# Editing a minibinder against the antitoxin HipB

The target is the antitoxin HipB from Aurantimicrobium.

Target sequence: MSKDIVGYETQLAESIRAFRKSRGLSQADLAQKAGLDRKTINRIENGHYSPTMSNFFNISKALDVEPQDLLTPTVCTSS

Starting binder: MKREKLSSDELFEILSSLFGGHRDFFKEVKERVKKIKKKKLSKKKKKKLAKKEAKKLYKKYPKESGDMTDKDVDMLVDMFLKVD

The two are predicted to dock like this:
Amino acid sequence: MSKDIVGYETQLAESIRAFRKSRGLSQADLAQKAGLDRKTINRIENGHYSPTMSNFFNISKALDVEPQDLLTPTVCTSS
Amino acid sequence: MKREKLSSDELFEILSSLFGGHRDFFKEVKERVKKIKKKKLSKKKKKKLAKKEAKKLYKKYPKESGDMTDKDVDMLVDMFLKVD
Repeated sequence: MSKDIVGYETQLAESIRAFRKSRGLSQADLAQKAGLDRKTINRIENGHYSPTMSNFFNISKALDVEPQDLLTPTVCTSS
Repeated sequence: MKREKLSSDELFEILSSLFGGHRDFFKEVKERVKKIKKKKLSKKKKKKLAKKEAKKLYKKYPKESGDMTDKDVDMLVDMFLKVD
């Protein structure tokens, strides 16, 4: 598949990567802040691993975003 | 400016899709938090009560797959408190 189908797992992975990049963090930086392995962060962002609730919450804290904000589509359609 | 807010029902659906082993628990937490939000208590007391209640609720569910810690339950409650 050249492009993942819209789904909550794919949306979550994309949001994590977008917020991480916006914070200027490497995957290793995010992993350290979240208390996770770098490989786990990489796998989550690439859609190869479904995070646990603990992973999800630790990542949101490390990115300094509310967990529900990782779950919403961002911007927008209805400008 | 964007004012995107999840409703409690939307949050429940997303969480149930991502973390499906806890769907029944998420539903009970959603409903219990809705009731606590209507109480005549400060926001801080509502958080404390909701977290205590949710951890108590979680104990009655058999451990099936993907255990949540007390800290995970606290964070779940915070999510439901902040959405509408």

Every structure here is modeled, so read each effect on binding as a prediction rather than a measurement.

## 1. I14K/F26I

In the starting design, our first baseline, binder I14 rests against target Y8 and L71, and binder F26 against target M53. The mutant is compared with the baseline, and its predicted binding is equivalent. K14 keeps both contacts and hydrogen-bonds to the target L71 backbone, while I26 still meets M53. Lysine's aliphatic stem probably stands in for isoleucine. Neither edit is kept.

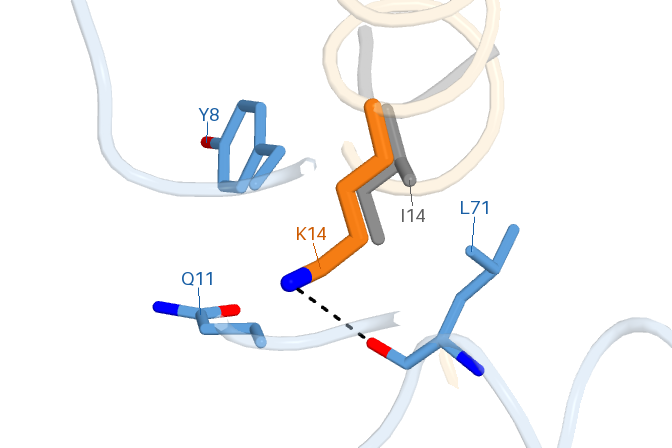
I14K beside target Y8, Q11 and L71, with the old side chain gray, the new one orange and target residues blue. Here and below, any dashes link polar atoms that lie close in one sampled model; the discussion ignores those that don't recur across predictions.

## 2. K2E/L15P/M79A

Binder K2 and L15 graze target C76 and L71, respectively, while M79, on the binder's fourth helix, nestles among target F56, F57, P67, Q68 and L71. Set against the baseline, this mutant is far inferior in modeled binding and is dropped. No reliable bound arrangement emerges. Alanine could leave a cavity and proline could disrupt the first helix, but I can't separate the two.

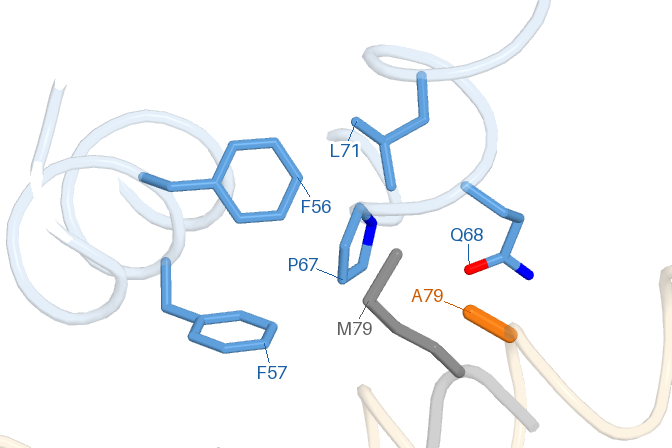
M79A amid target F56, F57, P67, Q68 and L71.

## 3. L15N/F19Y/D72G

Binder L15 brushes target L71, and binder F19 lies against target T52, M53 and F56. Binder D72 contacts target F57 and hydrogen-bonds to target S54. These edits seem to hurt predicted binding badly, so the baseline stands. The model cannot place the binder with confidence. Added polarity at a greasy surface, a lost hydrogen bond or a helix loosened by glycine could each contribute.

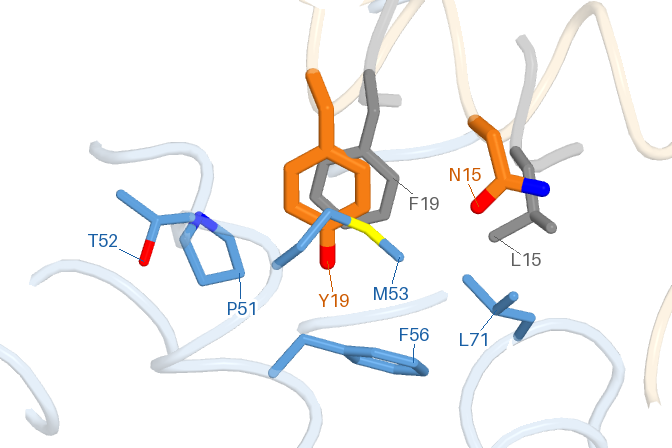
F19Y and L15N with target P51, T52, M53, F56 and L71.

## 4. M1S/E4S

In the binder's N-terminal loop, M1 has no lasting partner and E4 skims target P73 and V75. Weighed against the baseline, the mutant is predicted to bind better and takes its place. Neither serine holds on to the target, so the contacts don't explain the gain.

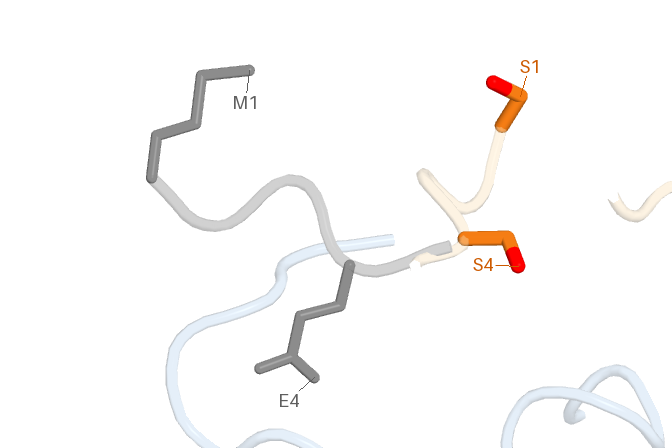
E4S and M1S, with the old binder overlaid on the new pose and no target residue near enough to draw.

## 5. F26L/M75N

Binder F26 leans on target M53, and binder M75 on target F57. Next to the baseline, the mutant's computed binding is indistinguishable, and neither edit stays. L26 only grazes M53, while N75 still meets F57. That contact apparently doesn't require methionine.

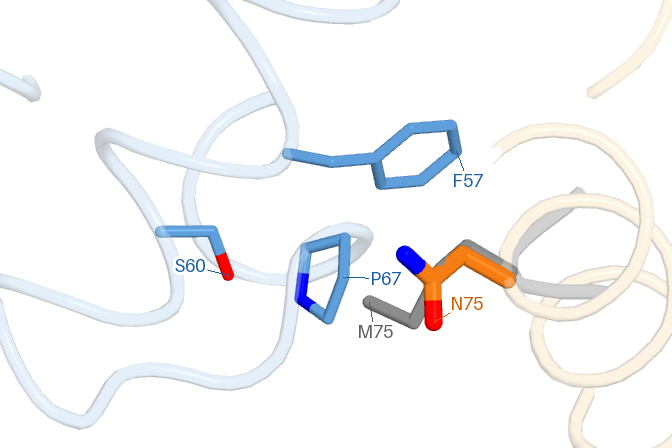
M75N near target F57, S60 and P67.

## 6. K2S/S4K/S7T

None of these three binder loop residues touches the target consistently. The edits look neutral for predicted binding and are set aside. S2 now brushes target V75 and K4 brushes target T72, probably too lightly to matter.

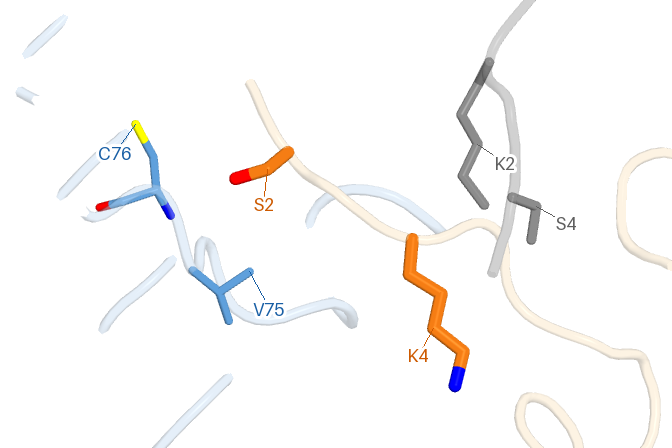
K2S and S4K near target V75 and C76, with the old binder overlaid on the new pose.

## 7. K71I/L76R

Binder K71 sits near the like charge of target K61, and binder L76 just reaches target M53 and F57. Compared with the baseline, the mutant is predicted to bind worse and is discarded. I71 skims K61, and R76 presses against M53 and F57. However, binder D72 loses its hydrogen bond to target S54, and binder L18 loses target L12. I suspect the bulkier arginine disturbs the fit, outweighing any relief of charge repulsion.

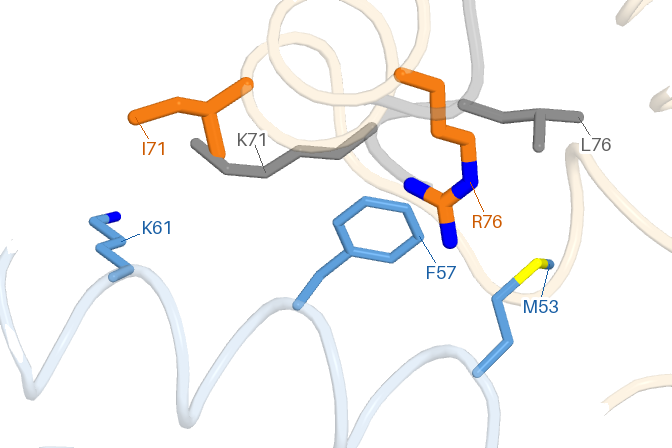
L76R and K71I with target M53, F57 and K61.

## 8. K2P/S7T/M75D

Binder K2 and S7 have no regular partners, while M75 lies against target F57. Set beside the baseline, the mutant is superior in modeled binding, and all three edits carry forward. D75 keeps the F57 contact, and P2 and T7 gain none. Aspartate might suit the nearby positive charge of target K61, or proline might restrain the loop, but the contacts single out neither.

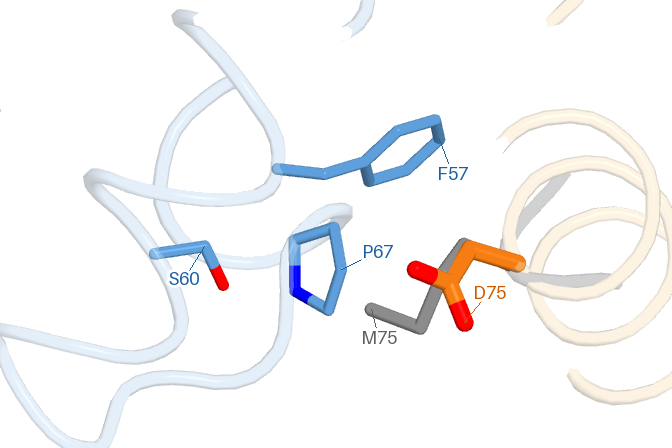
M75D near target F57, S60 and P67.

## 9. D75M/M79Y

Binder D75 touches target F57, and binder M79 fits among target F56, F57, P67 and Q68. This pair seems to hurt predicted binding severely and is not kept. M75 still meets F57, while Y79 retains F56, F57 and P67 but loses Q68. A rigid ring may fit poorly where methionine can bend, although reverting position 75 could also cost something.

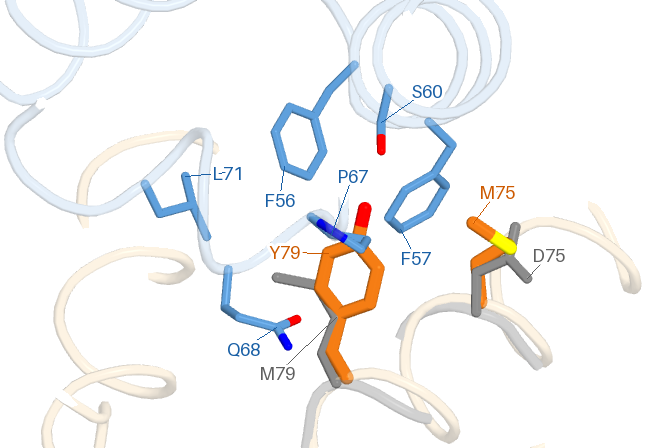
M79Y and D75M with target F56, F57, P67 and Q68.

## 10. F26L/E31M

On the binder's second helix, F26 contacts target M53 and E31 has no stable partner. Judged against the baseline, predicted binding is equivalent, so nothing changes. L26 again makes only glancing contact with M53, suggesting that an aromatic ring here is dispensable. M31 stays out of the interface.

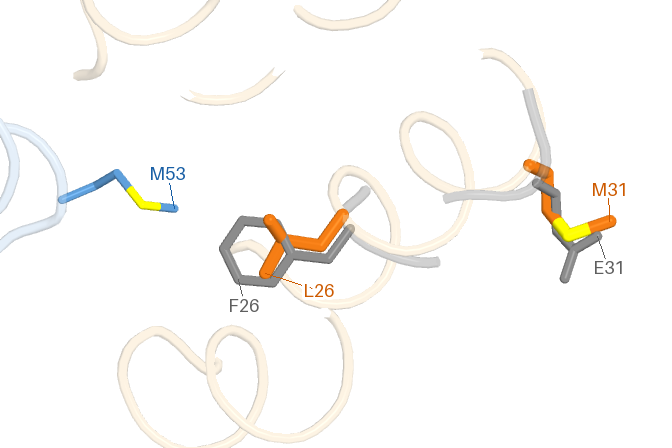
F26L and E31M with target M53.

## 11. I14N/F19I/L76F

Binder I14 meets target Y8 and L71, binder F19 covers target T52, M53 and F56, and binder L76 grazes target M53 and F57. Against the baseline, computed binding is far inferior, and the mutant is dropped. Yet N14 adds a hydrogen bond to the target L71 backbone, I19 adds target P51, and F76 sits more firmly on M53 and F57. These contacts don't explain the loss. Removing the ring at 19 or crowding position 76 may spoil the fit.

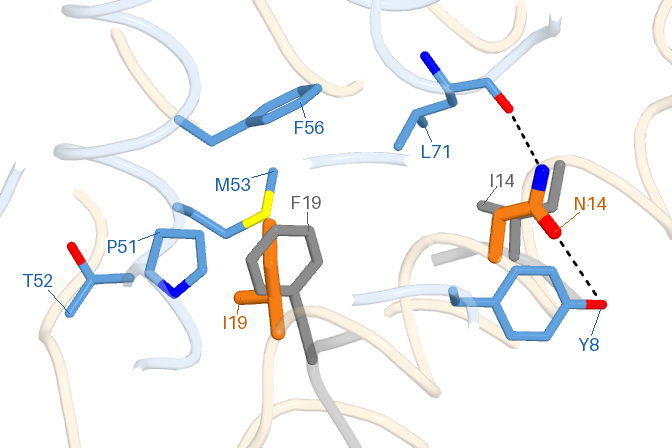
F19I and I14N with target Y8, P51, T52, M53, F56 and L71.

## 12. L11A/K45E/K71Q

Binder L11 brushes target L71, while binder K45 and K71 have no persistent contacts in this baseline. The edits appear neutral for predicted binding and are left behind. A11 and E45 have no partners, and Q71 skims target K61. Binder D75 gains a salt bridge to K61, but binder M79 loses target F56 and F57, so the changes may cancel.

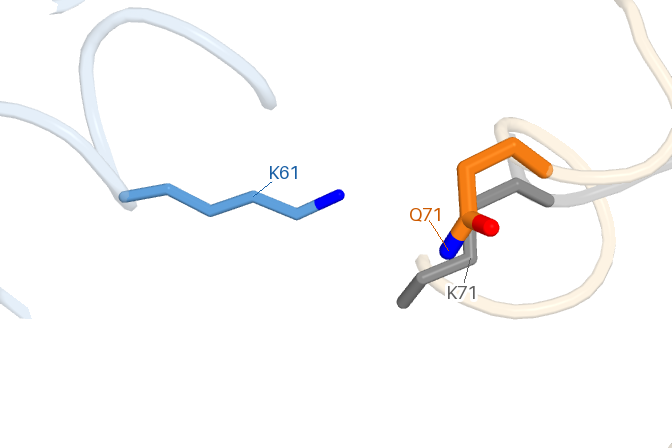
K71Q beside target K61.

## 13. I14A/G20P/E64A

Binder I14 spans target Y8 and L71, whereas binder loop residues G20 and E64 make no lasting contact. Compared with the baseline, the mutant has equivalent predicted binding and is not adopted. P20 and A64 remain unengaged, and A14 keeps only Y8. Binder L6 picks up target L71, perhaps compensating.

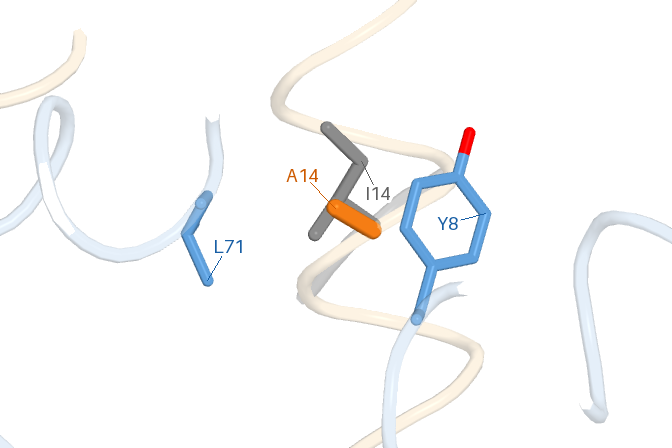
I14A with target Y8 and L71.

## 14. I14A/K71Q

Binder I14 again starts on target Y8 and L71, and binder K71 without a steady partner. The mutant's modeled binding is indistinguishable from that of the baseline, which stays. A14 holds Y8, binder L6 covers target L71, and Q71 brushes target K61. Binder D75 again forms a salt bridge to K61, which seems to bring little net benefit.

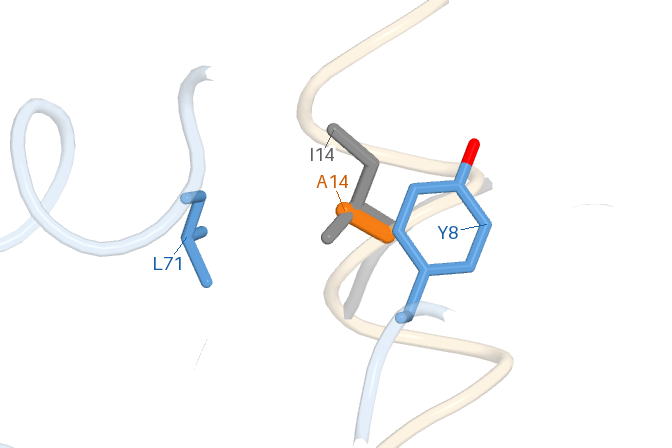
I14A next to target Y8 and L71.

## 15. F19D/M79Y

Binder F19 rests on target T52, M53 and F56, and binder M79 on target F56, F57, P67 and Q68. These edits seem to weaken predicted binding sharply and are discarded. D19 scarcely reaches M53, and Y79 keeps only F57 and P67. The binder shifts, moving its L18 from target Y8 and E9 onto F56. A charge facing a hydrophobic patch and an oversized ring are both plausible causes.

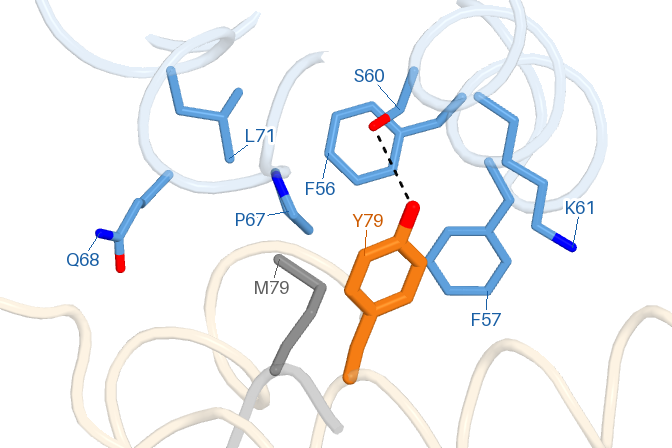
M79Y among target F56, F57, P67, Q68 and L71.

## 16. D75N/K82R

Binder D75 contacts target F57, and binder K82 forms a salt bridge with target E66. Weighed against the baseline, predicted binding is equivalent, so neither edit is kept. N75 stays on F57, while R82 preserves the bridge and reaches target Q68. Either positive residue seems to serve at 82, and a charge at 75 may not be essential.

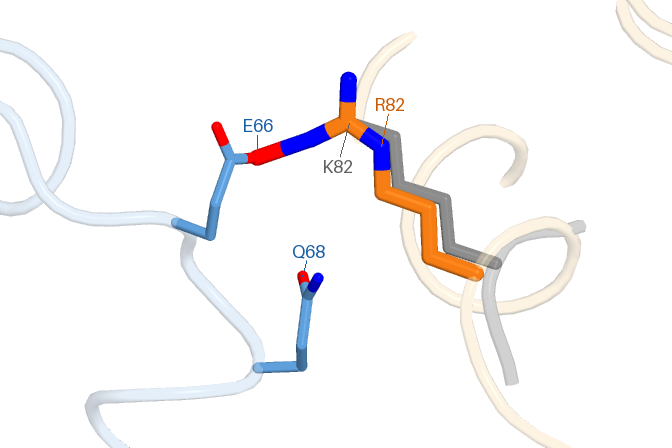
K82R with target E66 and Q68.

## The final design and what HipB wants

The best design is mutant 8, which carries M1S/K2P/E4S/S7T/M75D relative to the start and is predicted to bind far better than that design.

Final binder: SPRSKLTSDELFEILSSLFGGHRDFFKEVKERVKKIKKKKLSKKKKKKLAKKEAKKLYKKYPKESGDMTDKDVDDLVDMFLKVD

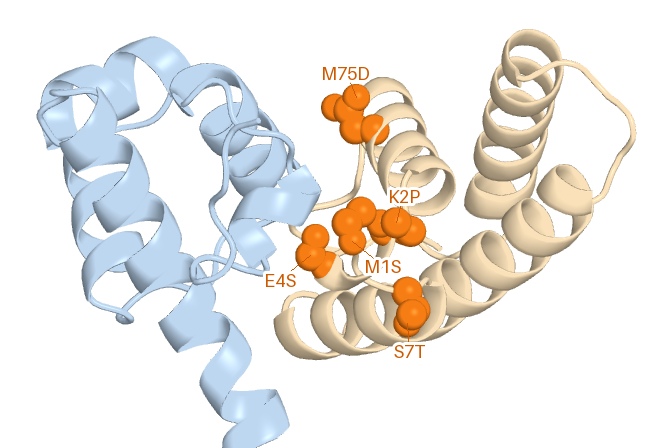
The final complex, with the target pale blue, the binder pale orange and side chains that differ from the start as orange spheres.

The predictions favor a binder that covers the target's hydrophobic patch at M53, F56 and F57, using phenylalanine at binder position 19 and a flexible methionine at 79. Every mutant that changes either fares far worse, though always alongside other edits. Around them, binder L18 lies on target Y8, E9 and L12, binder D72 hydrogen-bonds to target S54, and a positive side chain at binder 82 pairs with target E66. L18 is never varied, so its role is inferred from contacts alone.

The edges look more forgiving. Binder position 14 accepts lysine or alanine, and 26 accepts leucine or isoleucine. The models favor the edited N-terminal loop together with a small polar residue at binder 75, although the contacts leave the reason open. They disfavor combinations that put bulk at binder 76, proline or asparagine at 15, or glycine at 72, and extra contacts alone are no guarantee of better predicted binding.